# Design review: a minibinder for a fern Bet v I/Major latex protein domain

The target is a Bet v I/Major latex protein domain-containing protein from the fern family Pteridaceae, and the sequence used may be a single domain of it. The binder is a helical miniprotein of 82 residues. All structures and binding effects described here are computed, and none is measured.

Target sequence: MEVGGKVECAVAAKRMWKAAFEDGHTCMPKAVTHAISHVSYDGPGFSQGSLRTIHLHRSYAEHLSQEQHPQHVVYHVKEQLEKVDPQNFKMKGKFLEGGFLNILVKKYTQSVHIEGTSPNTCIVHWYVEYEALSEEHQAHILTVFQELVPLGYKAIESYLLSHDDYKE

Starting design: SKSERIERVLEDALRVLRAVLRYAEDGDPLEPDPDDSPVVRRIFAELREIVRRRDDRGEAVAALLGFVVINFLARLVRADRD

Predicted starting complex, target first:
């Protein structure tokens, strides 16, 4: 099964590639401070063969209430980087732990290509291959990926439009 | 049931997402509707705090979108476990 889409961004392709992938361990915690604690690698950075782990804040619910012991779960999203082509702004990764595994899908992979459309604009082409955990979740899976994947890129775009990171 | 809990989380996610998009596009206030659930109301309170702590709308939008993604992933994990 596949789902995909396009995200139009008002930043150069190289800027988006650096922020979201190549230097994502620096950018993501700054761009989505409430959500991402840090990013780590098993391997030499964002490169083919590395394992990338995005670590999420476990205490987000504690910001909401101080009179209760909030229920929270420390979790991460781990991805095996199967292909990384920085010259063409392309990557492919297989998710190994966390995320939607064993909630909506048995397994899933992402493929991303960032296409420059002007010196200061790009299109992020994304698609996800997945095996649904059950047939009845199929519509939910499509909704989740179609709505949530673009939000990640739009959050990074919003950060970049307000800062000078990776301008060259 | 698990399926019903997951469906509820997704419905809440869409409700909150639409509000954030209206804030990003038009500057609409991040306020709940009278018949929103207590969960949705608490999420809106957190969104308003995120906006209050920032002077720049671009930074606020980035933080709001990141929070929405992570908050609903966390709630999906909890819904699956219960």
């Amino acid at each position: 099964m596949e789902v995909g889409g396009k995200v139009e961004c008002a930043v150069a392709a190289k800027r988006m590639w650096k922020a979201a992938f190549e230097d994502g361990h620096t950018c993501m915690p700054k761009a989505v401070t409430h959500a991402i604690s840090h990013v780590s690698y098993d391997g030499p950075g964002f490169s083919q063969g590395s394992l990338r782990t995005i670590h999420l804040h476990r205490s987000y619910a504690e910001h909401l209430s101080q009179e209760q012991h909030p229920q929270h779960v420390v979790y991460h999203v781990k991805e095996q980087l199967e292909k990384v082509d920085p010259q063409n702004f392309k990557m492919k990764g297989k998710f190994l732990e966390g995320g939607f595994l064993n909630i909506l899908v048995k397994k899933y992979t992402q493929s991303v290509h960032i296409e420059g459309t002007s010196p200061n604009t790009c299109i992020v082409h994304w698609y996800v291959e997945y095996e649904a955990l059950s047939e009845e979740h199929q519509a939910h899976i499509l909704t989740v990926f179609q709505e949530l994947v673009p939000l990640g890129y739009k959050a990074i775009e919003s950060y970049l439009l307000s800062h000078d990171d990776y301008k060259e | 049931s698990k399926s019903e809990r997951i469906e509820r989380v997704l419905e809440d996610a869409l409700r909150v997402l639409r509000a954030v998009l209206r804030y990003a596009e038009d500057g609409d206030p991040l306020e709940p509707d009278p018949d929103d659930s207590p969960v949705v109301r608490r999420i809106f309170a957190e969104l308003r705090e995120i906006v209050r702590r920032r002077d720049d709308r671009g930074e606020a939008v980035a933080a709001l979108l990141g929070f929405v993604v992570i908050n609903f992933l966390a709630r999906l994990v909890r819904a699956d476990r219960d």

The starting design sits on the target through its first and third helices. In helix 1, E7, L10, L14 and L17 lie along the target's long C-terminal helix, from H140 to L151. In helix 3, V61, A62, L65 and V69 cover the next stretch, from the target's L151 to S158. Further along, the binder's I70 meets the target's A35 and L56, and the binder's L73 and L76 rest against a target loop carrying G99, F100 and I103. The binder's D56 and E59 hydrogen-bond to the target's S162 and H163, respectively.

Each mutant is compared with the parent sequence, meaning the best design up to that point. Mutations always refer to binder positions.

## Helix 1 beside the target's long helix

L21R is predicted to be strongly favorable for binding. The original leucine, in helix 1, has no lasting contact with the target. Arginine lies against the target's E147 and L151 and forms a salt bridge with E147. The likely advantage is a side chain long enough to cover nonpolar surface while bringing a positive charge to the glutamate. Elsewhere, the binder's S3 gains hydrogen bonds to the target's H137, while the bond from binder D56 to target S162 is lost. L21R joins the parent sequence.

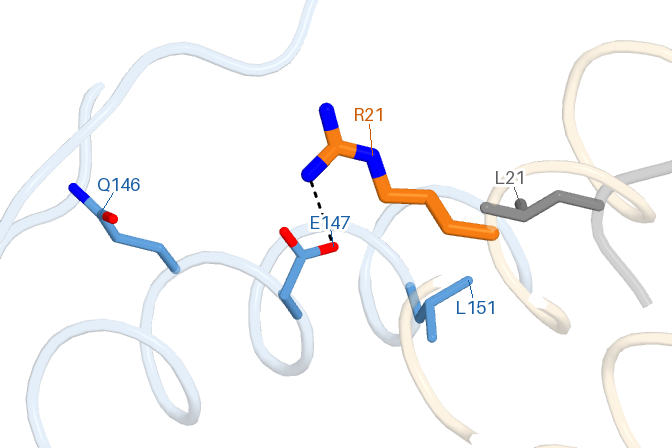
L21R with the target's Q146, E147 and L151, showing the old side chain in gray, the new one in orange and target residues in blue. The close-ups each come from a single predicted structure, whose polar contacts are dashed; a bond that most other predictions lack is treated as absent in the text.

## Helices 2 and 3 along the target's loops

The V77N mutant looks like a wash in the predictions. Valine at this helix 3 position touches the target's H72 and V73, and asparagine keeps only V73. Trading a nonpolar side chain for a small amide costs so little that this contact is probably peripheral. The parent sequence stays as it is.

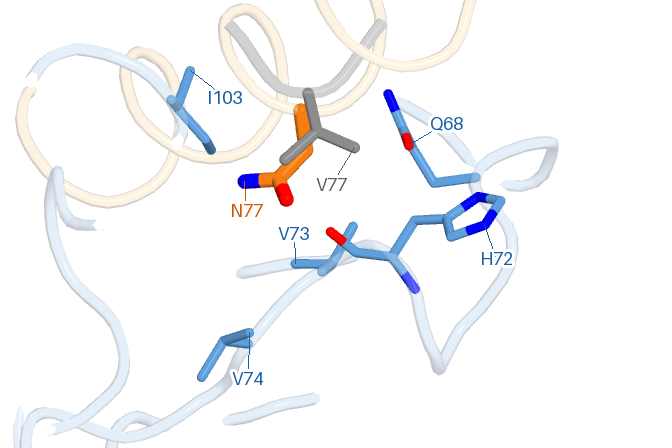
V77N with the target's Q68, H72, V73, V74 and I103.

With I70A and L73N together, the binder is expected to hold the target less tightly. In the parent, the binder's I70 rests against the target's A61 and L64, whereas alanine touches Y60 instead. The binder's L73 covers the target's G99 and F100, whereas asparagine only grazes G99, V73 and V74. One mutation shrinks a hydrophobic side chain and the other makes one polar, so a loss of nonpolar burial along helix 3 is a plausible cause. Their separate shares are unknown, and neither is kept.

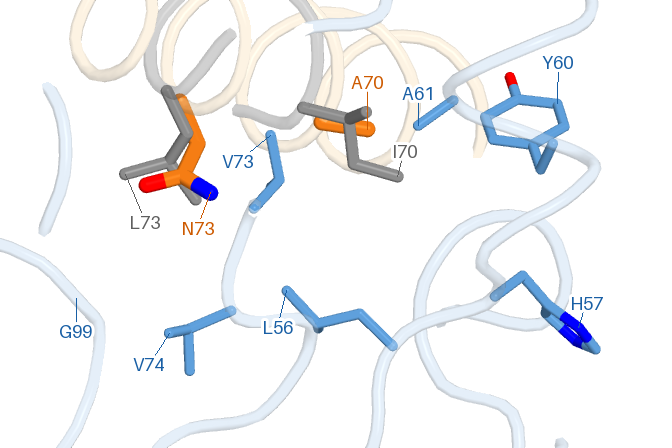
I70A and L73N with the target's L56, H57, Y60, A61, V73, V74 and G99.

Next comes I50D, and predicted binding is diminished by it. Both isoleucine and aspartate at this helix 2 position merely brush the target's Y60, and the binder's R21 even gains contacts with the target's Q146 and P150. The contacts therefore do not explain the decline. Aspartate is charged and a poor helix former, so it may unsettle the binder's own structure. Isoleucine stays.

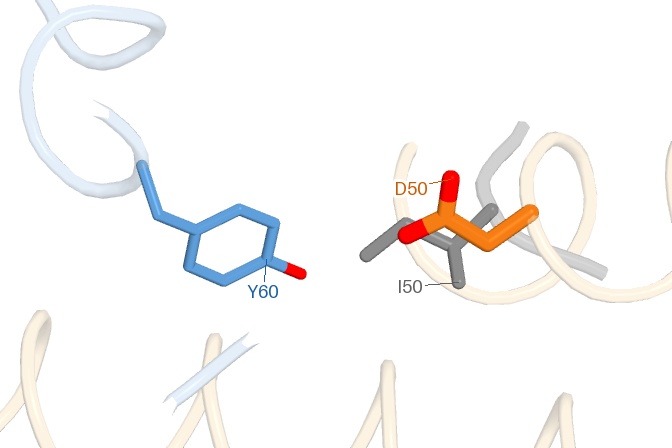
I50D with the target's Y60.

The R75E mutant should bind about as avidly as the parent sequence, according to the models. Arginine at this helix 3 position only skims the target's E67, and glutamate makes no persistent contact. Reversing a charge near an acidic residue might seem costly, but the arginine forms no salt bridge that could be lost. The mutation is not adopted.

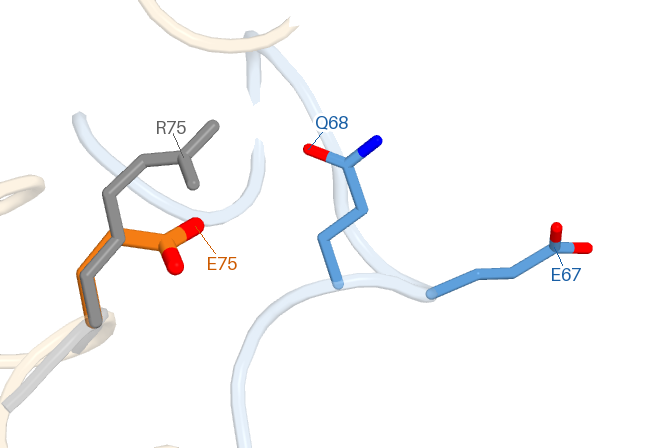
R75E with the target's E67 and Q68.

## Helix 1 at the target's H137 and H140

Relative to the parent sequence, L10N is predicted to disfavor complex formation strongly. The binder's L10 nestles among the target's L104, H137 and H140, where the F100-bearing loop meets the long helix. With asparagine, the models cannot place the binder reliably, so there are no new contacts to interpret. A short polar amide is probably a poor substitute for a leucine sheltered by another leucine and histidine rings. L10 is retained.

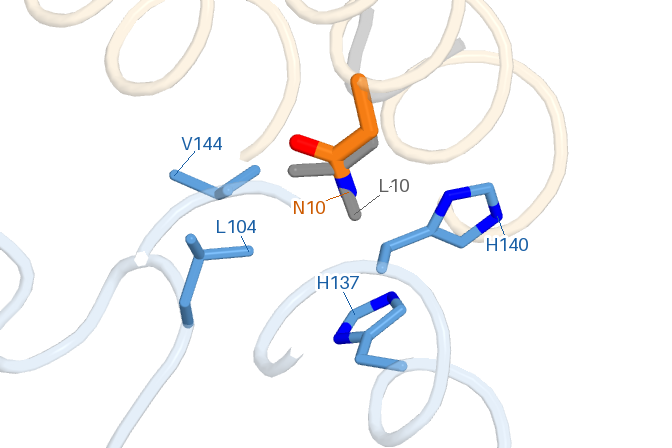
L10N with the target's L104, H137, H140 and V144.

## Helix 3 and the binder's N-terminus

The combination of A62P and A74R is computed to be favorable for binding. At the start of helix 3, A62 makes only glancing contact with the target's A31, V32 and A155, while proline settles against A155. Proline is often well tolerated in the first turn of a helix and may stiffen it here.

Further along, the binder's A74 just reaches the target's P70 and V73. Arginine hydrogen-bonds to the backbone of the target's R58 and to its H69 and Y75, and lies against its H69 and P70. The binder's L73 meanwhile loses contact with the target's F100. Either mutation could account for the gain, and both enter the parent sequence.

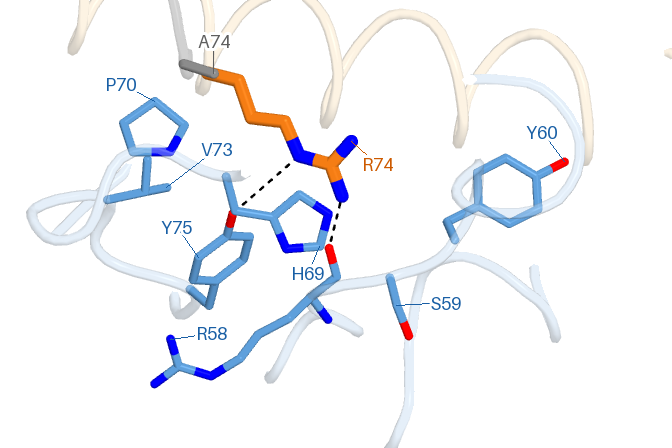
A74R with the target's R58, S59, Y60, H69, P70, V73 and Y75.

The K2R mutant looks like an improvement in the predictions. Lysine at the start of helix 1 has no stable partner on the target, but arginine hydrogen-bonds to the backbone of the target's I103. The charge is unchanged, which suggests that the reach and hydrogen-bonding geometry of the guanidinium group matter.

Distant contacts also shift and may contribute. The binder's R53 and R54 form salt bridges with the target's E62, and the binder's I50 settles against the target's Y60. In exchange, binder R54 loses its hydrogen bond to target H34, and binder R74 leaves target P70. K2R is carried forward.

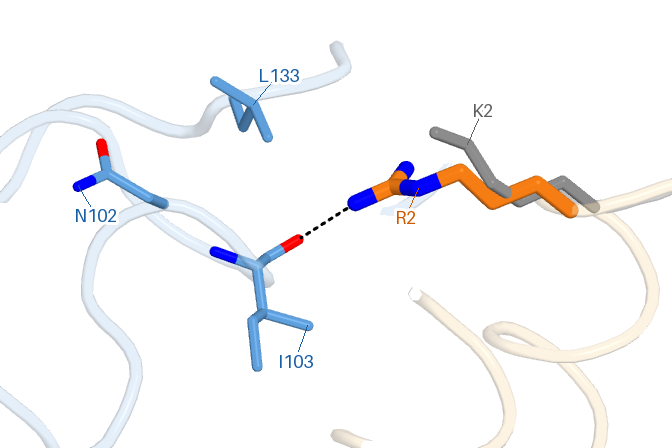
K2R with the target's N102, I103 and L133.

With V77N introduced into this updated parent, the binder is expected to hold the target about as tightly as before. Valine now only brushes the target's I103, and asparagine rests against the target's V73. The result agrees with the earlier test of this mutation. The salt bridges from binder R53 and R54 to target E62 disappear without an evident penalty, so they may be dispensable. Valine stays.

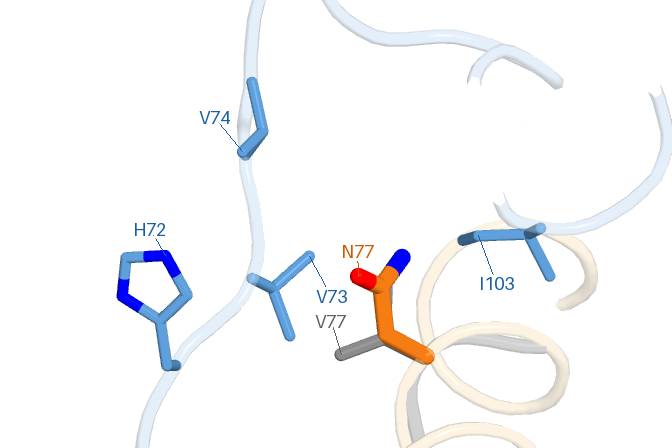
V77N with the target's H72, V73, V74 and I103.

## The binder's helices against the target's long helix

Here L65F is examined, and predicted binding is essentially unaffected by it. The binder's L65, in helix 3, covers the target's L151, G152 and A155. Phenylalanine keeps these and extends to the target's V32 and L148. The small glycine and alanine apparently leave room for a ring, but the wider footprint brings no clear benefit. The parent keeps leucine.

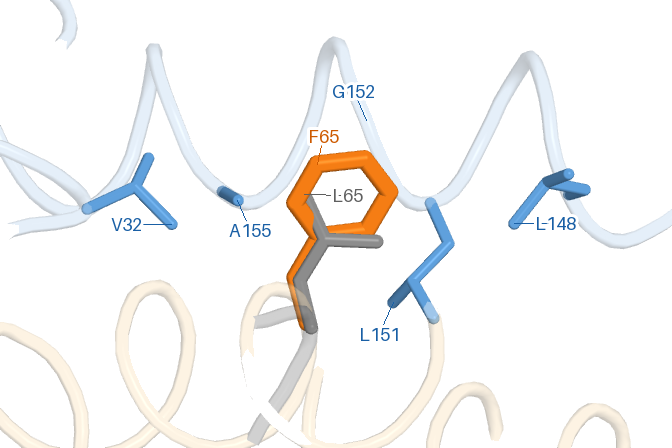
L65F with the target's V32, L148, L151, G152 and A155.

The L10E mutant is predicted to bind far less avidly than the parent sequence. It removes the leucine lodged against the target's L104, H137 and H140, and the models again find no trustworthy arrangement of the complex. Glutamate could in principle pair with a histidine, but nothing here supports that. Since a neutral amide and an acid both fare so poorly, the site most likely needs hydrophobic bulk. L10 remains.

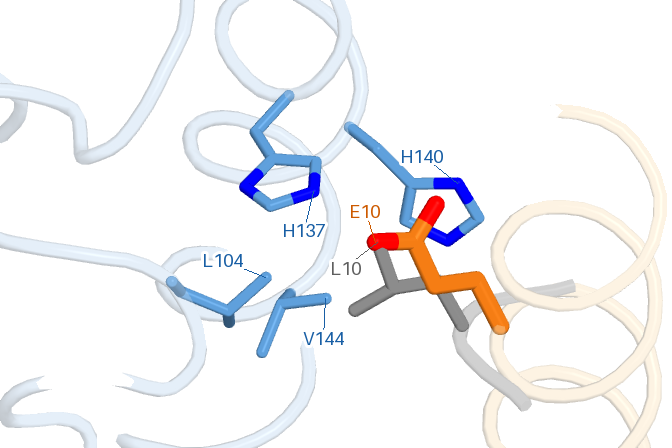
L10E with the target's L104, H137, H140 and V144.

Against the parent sequence, R54L with P62V seems in the models to disfavor complex formation strongly. The binder's R54, in the loop before helix 3, forms a salt bridge with the target's E62, whereas leucine has no regular contact. The neighboring bridge from binder R53 is lost too. At binder position 62, valine keeps proline's contact with the target's A155 and adds V32.

The lost bridges alone are an unconvincing explanation, because they also vanish in the neutral V77N mutant. An exposed leucine or the removal of proline could alter the entry into helix 3, but the pair does not reveal which mutation matters. Neither is kept.

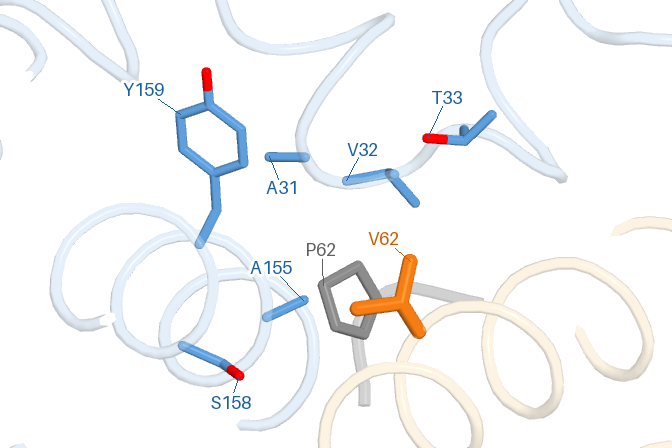
P62V with the target's A31, V32, T33, A155, S158 and Y159.

L65Y is predicted to be neutral for binding. Tyrosine preserves leucine's contacts with the target's L151, G152 and A155 and adds V32, while its hydroxyl finds no hydrogen-bond partner on the target. As with phenylalanine, the patch appears to accept an aromatic ring without rewarding it. The parent sequence is unchanged.

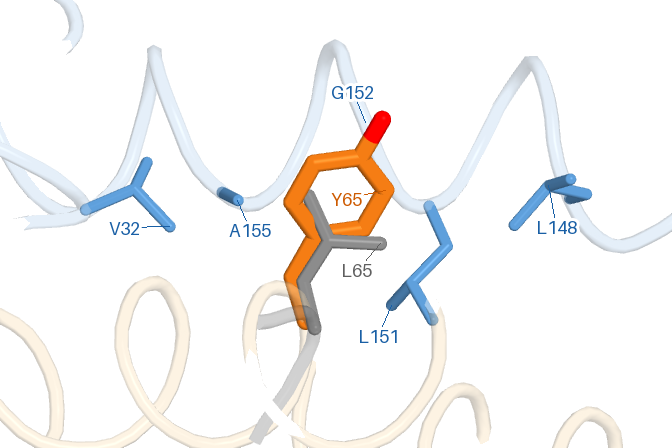
L65Y with the target's V32, L148, L151, G152 and A155.

The mutant combining L65F and F67V looks computationally like a wash. Phenylalanine at binder position 65 covers the same target residues as leucine, namely L151, G152 and A155. Nearby in helix 3, F67 leans on the target's Y60, which the smaller valine hardly reaches. Binder I50 also leaves Y60 and the salt bridges to target E62 drop out, while binder D56 regains its hydrogen bond to target S162. Given that L65F alone is neutral, close contact with Y60 appears to be optional. The pair is not adopted.

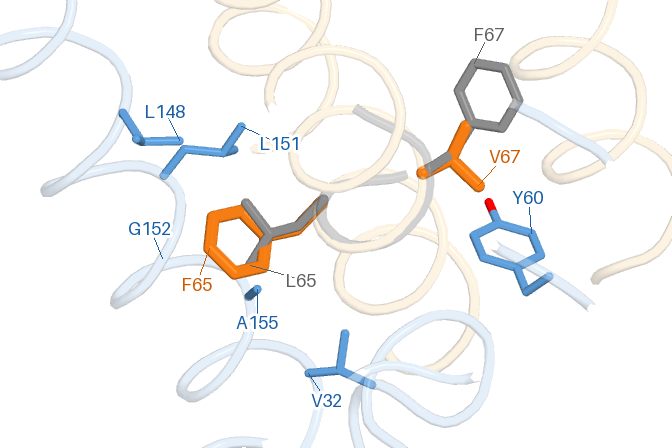
L65F and F67V with the target's V32, Y60, L148, L151, G152 and A155.

Following E7T and I50M, the binder is expected to hold the target about as tightly as the parent sequence does. In helix 1, E7 lies against the target's H140, while threonine instead hydrogen-bonds to the target's H137. In helix 2, methionine keeps isoleucine's contact with the target's Y60. One polar residue replaces another, and the hydrophobic character that aspartate removed at position 50 is preserved, which may explain the tolerance. Neither mutation is retained.

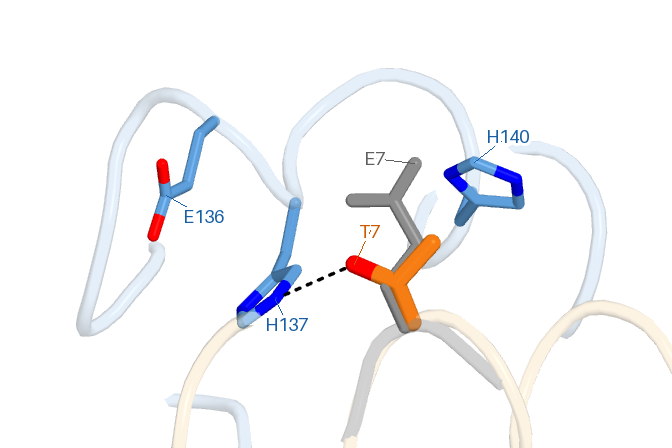
E7T with the target's E136, H137 and H140.

## The resulting design

The best design overall carries K2R, L21R, A62P and A74R. Its predicted binding is far better than that of the starting design, and its interface is modelled with confidence.

Final sequence: SRSERIERVLEDALRVLRAVRRYAEDGDPLEPDPDDSPVVRRIFAELREIVRRRDDRGEAVPALLGFVVINFLRRLVRADRD

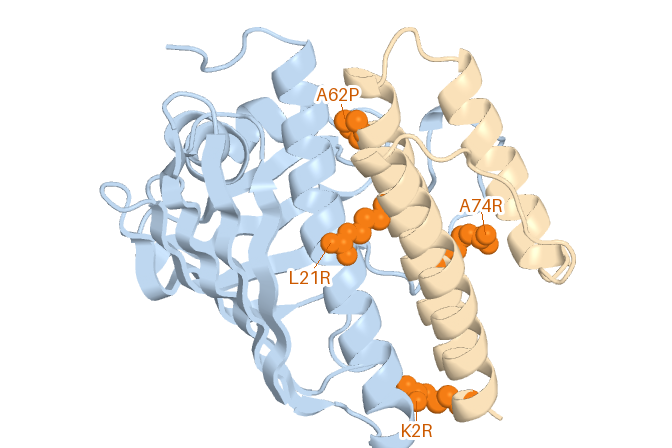
The whole final complex, with the target in pale blue, the binder in pale orange and the side chains that differ from the starting design as orange spheres.

## What this target wants from a binder

The predictions favor a hydrophobic face laid along the target's long helix and the adjoining F100 loop. The clearest requirement is at binder position 10, where leucine meets the target's L104, H137 and H140. Binder L14, L17 and V20 continue this face toward the target's L151, and binder F72, L73 and L76 cover the target's F100, although only L73 among these is mutated. Position 65 accepts leucine, phenylalanine or tyrosine over the target's L151, G152 and A155.

Around that face, the models favor arginine where it can reach a specific partner. Binder R21 pairs with the target's E147 and gives the largest predicted gain, and binder R2 reaches the backbone of the target's I103. P62 and R74 are supported only as a pair, and R74 is not among the main contacts in the final model. Binder positions 75 and 77 tolerate the changes tried, as do 7 and 67 within their combinations.

The predictions argue against polar or acidic residues at binder position 10, aspartate at 50, stripping hydrophobic bulk from 70 and 73 together, and combining R54L with P62V. They also give little reason to pursue extra contacts for their own sake, since larger rings at position 65 can touch more of the target without improving computed binding.